Nanobody variants against a DUF305 domain-containing protein

The target was a DUF305 domain-containing protein from Hyphomicrobiales, or possibly one domain of it. Its site was a largely helical, methionine-rich surface with adjoining loops and several charged residues.

Target sequence: MMRLALTAGLAASMMTAAFAQPAPKPQMGDNMPMKMMMPEASDSASTKEYKASMMRMMQAIPSKFTGDADVDFMMQMKAHHQGAINMAKVALANGKDPAVKKLANEIVSAQEKEIETIDQWLKTKGK

Starting nanobody: QLQLVESGGGLVQPGGSLRLSCEASGFISSIIAFYWYRQAPGKQRELVAFIFTNGNNQFADSVKGRFTISRDNAKNTVYLQMNSLRPEDTAIYYCVTLVYGGDIVEVYWGKGTPVTVSS

Modelled complex:
């Protein structure tokens, strides 16, 4: 790279860019989600509640897939919806911005209805 | 009120295995997850693995494929099976449990169990 700045043509730069390694996979610190959810003494009250809402979602996510794409979508999406609802409730309890609170209320209402749909569908499948 | 007791640490040669145990007692009904942390001499604590009460688990990249984690619900015990141990796995291993304390999560740490991998 230091010597590419001295080349008159873009050929070395293009070759380096084309050779610029496979796009690095995002370095998912494989512990990033677990570390981000760990409560810390310095966390604000709302941060502690947001972290708790994420923990509830992780506990609710099914640990096994059935292999049926429709069933798995509905089961996984229910857990995600419950997580979003819990997070929105934290925002309603702790937030002050009316636009944020309006969106949080809309999320709760819409996703509760969607959970009802999911539950009814799963019931028809014996799940 | 909640207590954690780790056991199973010790001295082992490279390539060997150890099984760590963490037994929880007291007010265990609100337990969310168990975490294993380790701290090598002169290093910061690092997360090794976790398991949620529903079975969801993950591992640090450095131990994937060598370590496994499991729960015995009847004994309120979590196990960390450590295989193919390396000198860099030498650390004090801490069991950590997360519990609901109302709308927040509370964290409890065990006292730790030392593991030494020495060639």

All structures and binding outcomes described here were computed, and none was measured. Numbering ran sequentially along each chain. Each candidate was made by mutating the reference, meaning the best nanobody so far.

Candidate 1 had threonine in place of Gly55 and lysine in place of Gln58, CDR2 residues that had only grazed target Ser63 and Met34, respectively. The pair was predicted to be severely damaging. No reliable binding pose emerged. The loop may have needed glycine's backbone freedom, but neither mutation was tested alone.

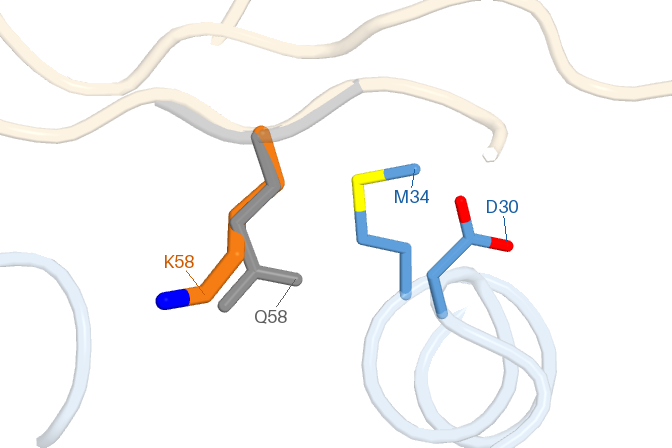
Lysine in place of Gln58, overlaid on the earlier pose, with the old side chain gray, the new one orange and target Asp30 and Met34 blue. The close-ups each come from a single predicted structure, whose polar contacts are dashed; only those that persist from model to model count as bonds in the text.

Candidate 2 had asparagine in place of Ile31, a CDR1 residue that brushed target Gln59. The mutation was predicted to be tolerated, with no clear gain, and the reference stayed. Asparagine made equally faint contact, suggesting a peripheral position.

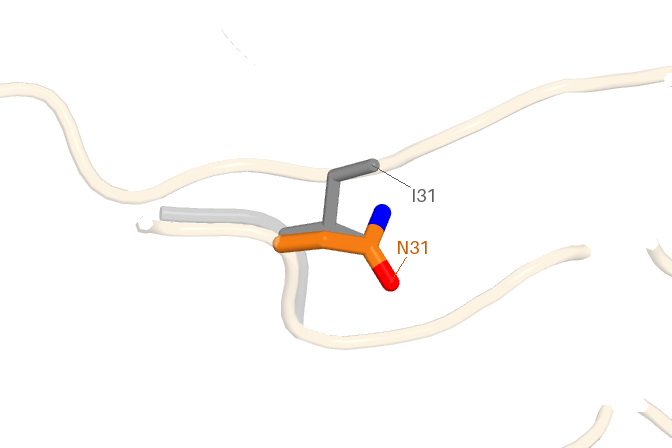
Asparagine in place of Ile31, with the old binder overlaid on the new pose and no target residue close enough to draw.

Candidate 3 put tyrosine in place of both Phe50, which lay against target Met34, and Thr53, which hydrogen-bonded to target Gln59. It was computed to be unfavorable. The nanobody could not be placed with confidence; a hydroxyl beside methionine or a bulky ring at position 53 could have been responsible.

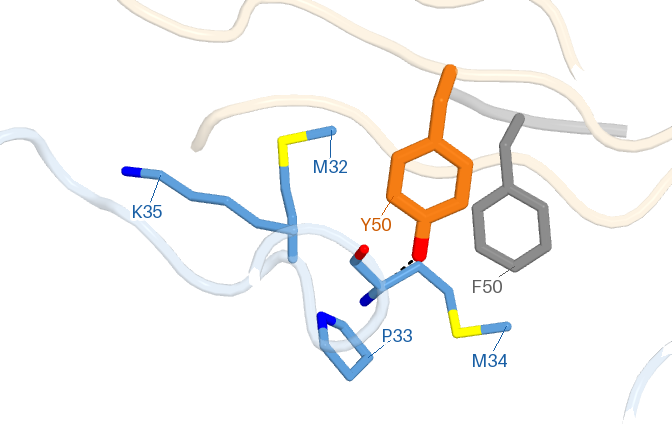
Tyrosine in place of Phe50, with target Met32, Pro33, Met34 and Lys35.

Candidate 4 combined glycine in place of Gln58, at the fringe of target Met34, with proline in place of Val107, a CDR3 residue resting on target Met38 and Pro39. Predicted to be advantageous, it became the reference. The pose shifted, Gly58 made no lasting contact, and Pro107 kept valine's partners. Proline may have stiffened the loop while preserving nonpolar contact, though either mutation could have supplied the gain.

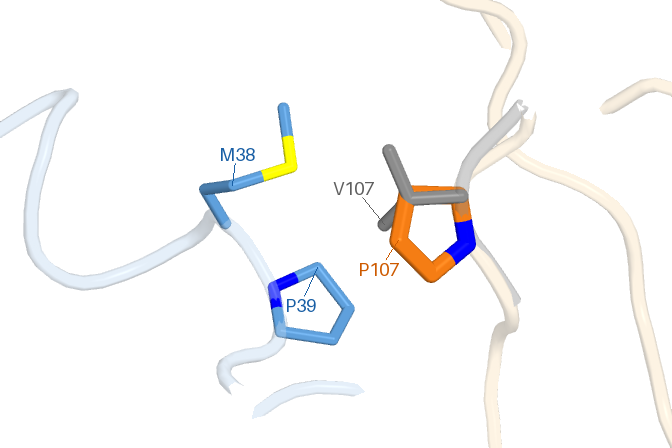
Proline in place of Val107, beside target Met38 and Pro39.

Candidate 5 had leucine in place of Phe52, which covered target Met55, Met58 and Gln59, and tryptophan in place of Tyr100, which leaned on target Arg56 and hydrogen-bonded to Gln59. The combination was computed to be unfavorable. In a shifted pose, Leu52 met target Met34 and Met58, and Trp100 met target Met55 and Arg56. New packing elsewhere apparently did not offset the losses, which included hydrogen bonds to target Gln59 and Ser63.

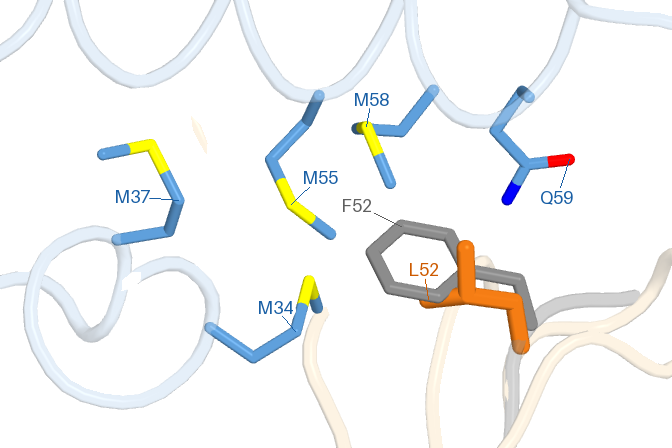
Leucine in place of Phe52, with target Met34, Met37, Met55, Met58 and Gln59.

Candidate 6 carried histidine in place of Thr53, a hydrogen-bond partner of target Gln59, and serine in place of Phe59, a CDR2 residue without steady target contact. These were predicted to be highly damaging, leaving no dependable pose. Histidine may have broken the bond, or losing phenylalanine may have unsettled the nanobody itself.

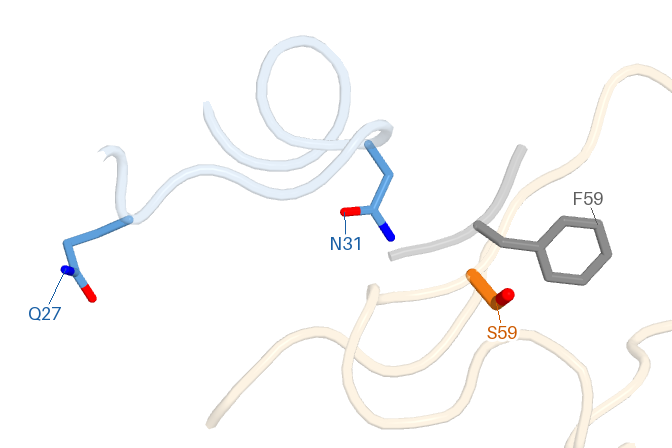
Serine in place of Phe59, with target Gln27 and Asn31.

Candidate 7 had glutamine in place of Ile32, which pressed against target Gln59 from CDR1. This single mutation was computed to be strongly unfavorable. No convincing complex was obtained. The branched, nonpolar isoleucine probably supported local packing in a way that flexible, polar glutamine could not.

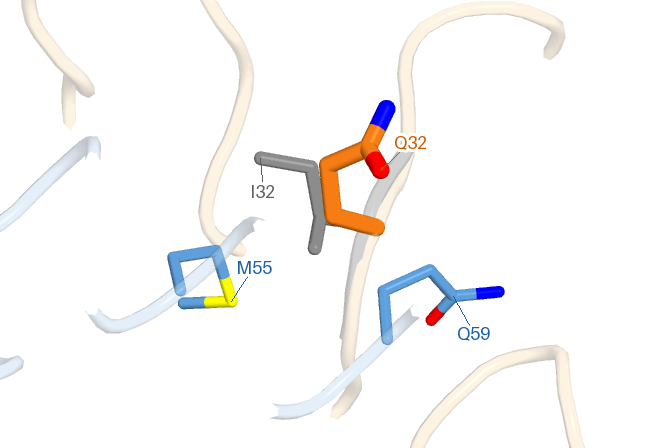
Glutamine in place of Ile32, near target Met55 and Gln59.

Candidate 8 had methionine in place of Ile104, a CDR3 residue lying along target Lys48. It was predicted to be damaging. Methionine kept that partner while the pose moved, so the contacts offered no clear explanation.

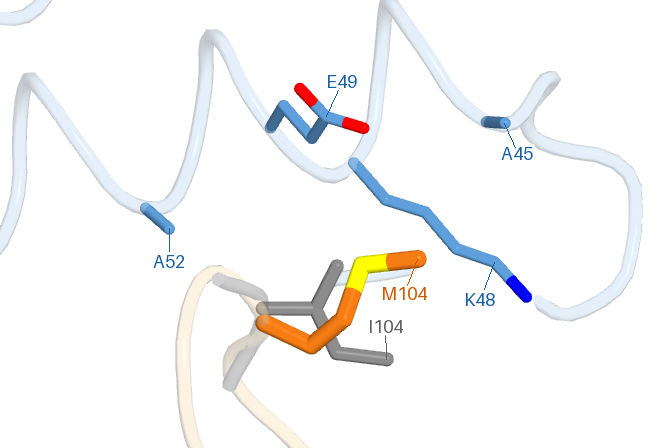
Methionine in place of Ile104, with target Ala45, Lys48, Glu49 and Ala52.

Candidate 9 put phenylalanine in place of Leu98, which sat against target Met38 and Met55, and tryptophan in place of Ile104, next to target Lys48. Together they were computed to be unfavorable. Both kept their partners and Phe98 added target Pro39, but nanobody Pro107 lost target Met38. The larger rings may have crowded CDR3.

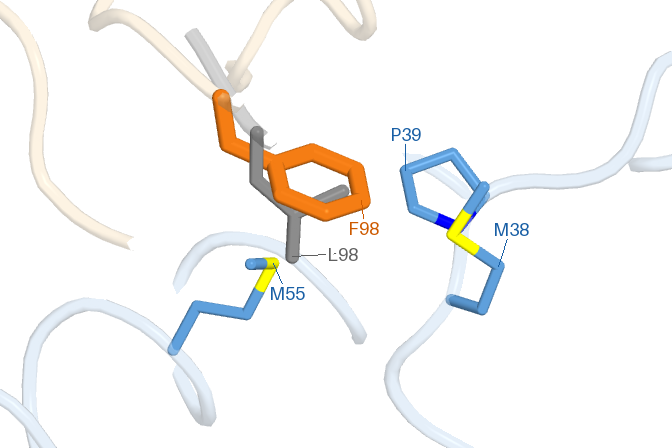
Phenylalanine in place of Leu98, with target Met38, Pro39 and Met55.

Candidate 10 had alanine in place of Val105, which nestled among target Pro39, Ala52 and Met55. The truncation was predicted to be damaging. The pose changed, and alanine only skimmed the first two partners. Although nanobody Leu98 now reached target Pro39, the hydrophobic patch was probably left underfilled.

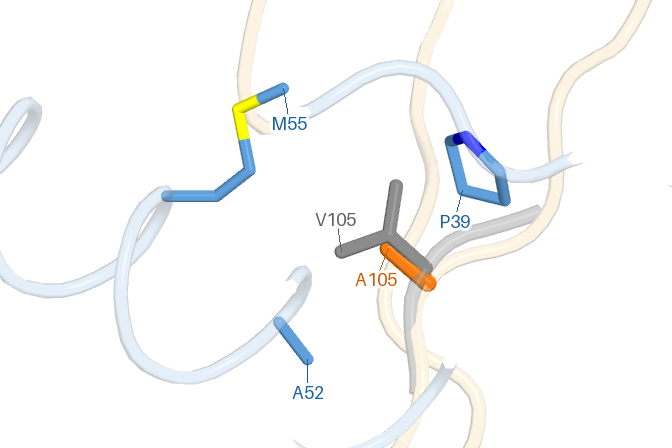
Alanine in place of Val105, with target Pro39, Ala52 and Met55.

Candidate 11 had tyrosine in place of Asn54. This CDR2 asparagine hydrogen-bonded to the backbone of target Met58, Gln59 and Ile61, and its own backbone bonded to target Ser63. The mutation was computed to be very unfavorable, and no pose could be trusted. A small amide can satisfy backbone groups exposed at a helix end, a role that tyrosine likely could not fill.

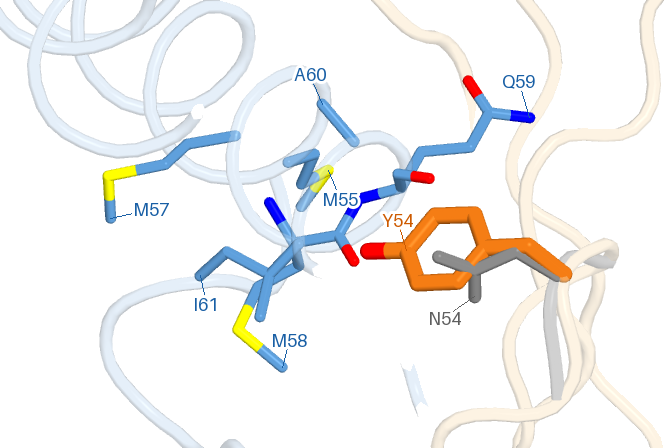
Tyrosine in place of Asn54, overlaid on the earlier pose, with target Met55 and Met57 through Ile61.

Candidate 12 had asparagine in place of Thr53, changing that partner of target Gln59 on its own. It was predicted to be severely damaging. Asn53 scarcely reached the glutamine, the hydrogen bond vanished, and in the altered pose nanobody Pro107 lost target Met38. With the tyrosine and histidine candidates, this suggested that threonine's geometry mattered more than polarity alone.

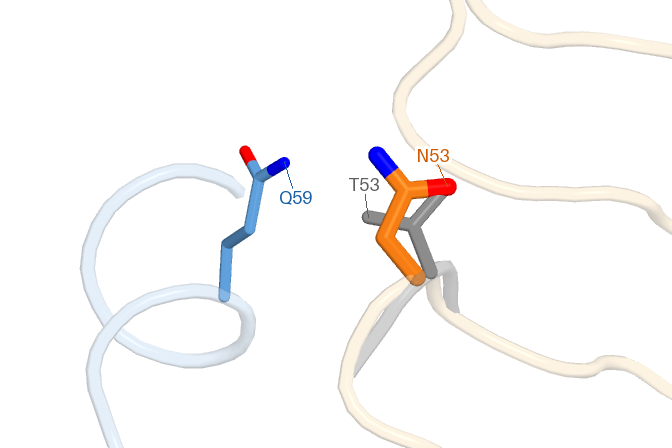
Asparagine in place of Thr53, near target Gln59, with the old binder overlaid on the new pose.

Candidate 13 paired leucine in place of Asn57, a CDR2 residue with no persistent target contact, with methionine in place of Leu98, the neighbor of target Met38 and Met55. The pair was computed to be favorable and joined the reference. The pose shifted, and Met98 kept both partners and added target Pro39. Nanobody Tyr35 gained target Met55, while nanobody Val105 lost target Pro39. Phenylalanine had reached the same residues, so methionine's flexibility may have given a better fit. Leu57 still made no steady contact, but an indirect contribution could not be excluded.

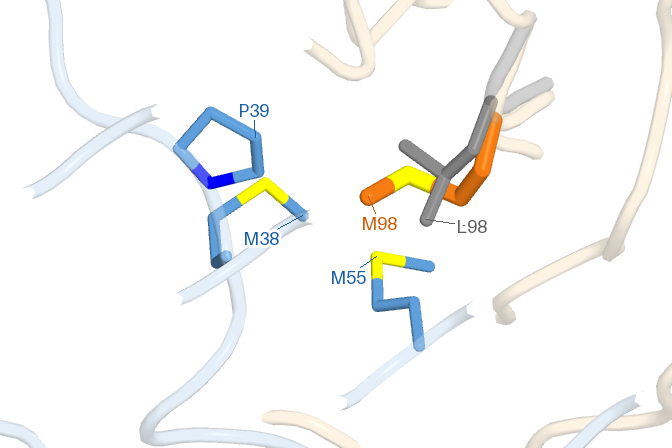
Methionine in place of Leu98, with target Met38, Pro39 and Met55.

Candidate 14 had valine in place of Asn56, which hydrogen-bonded to the backbone of target Met58 and Ile61, and tryptophan in place of Tyr100, the partner of target Arg56 and Gln59. The result was predicted to be damaging. Val56, lacking a polar side chain, merely rested on target Ser63. Trp100 kept tyrosine's partners and added target Ala52, but nanobody Thr53 and Gly102 lost their hydrogen bonds to the target. The missing bonds probably outweighed the extra packing, though each mutation's share was unresolved.

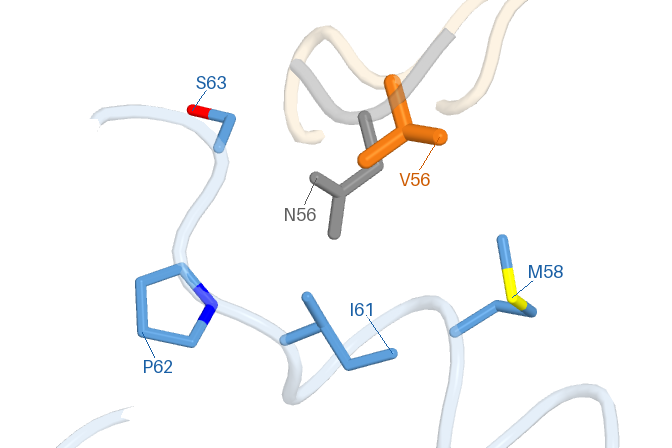
Valine in place of Asn56, with target Met58, Ile61, Pro62 and Ser63.

Candidate 15 had arginine in place of Asp103, a CDR3 residue whose negative charge lay against that of target Glu49. The reversal was predicted to be advantageous and was kept. Arg103 formed a salt bridge with the glutamate. Turning repulsion into attraction likely more than repaid two losses: nanobody Tyr35's contact with target Met34 and nanobody Gly102's backbone bond to target Arg56.

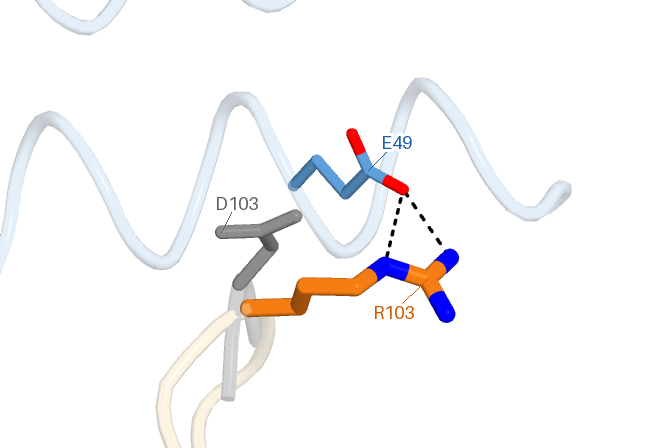
Arginine in place of Asp103, beside target Glu49, with the old binder overlaid on the new pose.

Candidate 15 was the best overall, computed to be far more favorable than the start, with a confidently modelled interface. It carried leucine in place of Asn57, glycine in place of Gln58, methionine in place of Leu98, arginine in place of Asp103 and proline in place of Val107.

Final nanobody: QLQLVESGGGLVQPGGSLRLSCEASGFISSIIAFYWYRQAPGKQRELVAFIFTNGNLGFADSVKGRFTISRDNAKNTVYLQMNSLRPEDTAIYYCVTMVYGGRIVEPYWGKGTPVTVSS

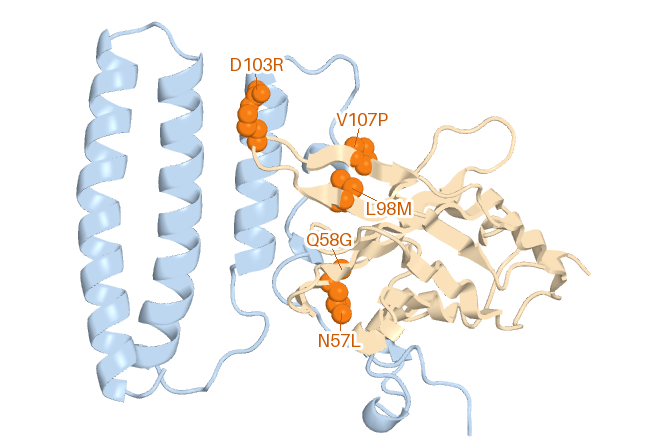
The whole final complex, with the target pale blue, the nanobody pale orange and side chains that differ from the start as orange spheres.

The predictions favored a close hydrophobic fit over the target's methionines. Nanobody Leu47, Phe50 and Phe52 covered target Met34, with the Phe52 ring extending to target Met55 and Met58. Nanobody Tyr35, Tyr37, flexible Met98, branched Val105 and compact Pro107 shared the patch formed by target Met38, Pro39 and Met55. Isoleucine was preferred at nanobody positions 32 and 104.

Among polar contacts, they favored Thr53 for bonding to target Gln59, and the small amides of nanobody Asn54 and Asn56 for the backbone at the helix end. Nanobody Tyr100 engaged target Arg56, while positive nanobody Lys64 and Arg103 complemented target Asp30 and Glu49. The predictions argued against negative charge beside target Glu49, shrinking nanobody Val105, a polar replacement for Ile32, and disturbing the CDR2 hydrogen bonds. Larger rings at positions 98, 100 and 104 also looked best avoided, although they were tried only alongside other mutations.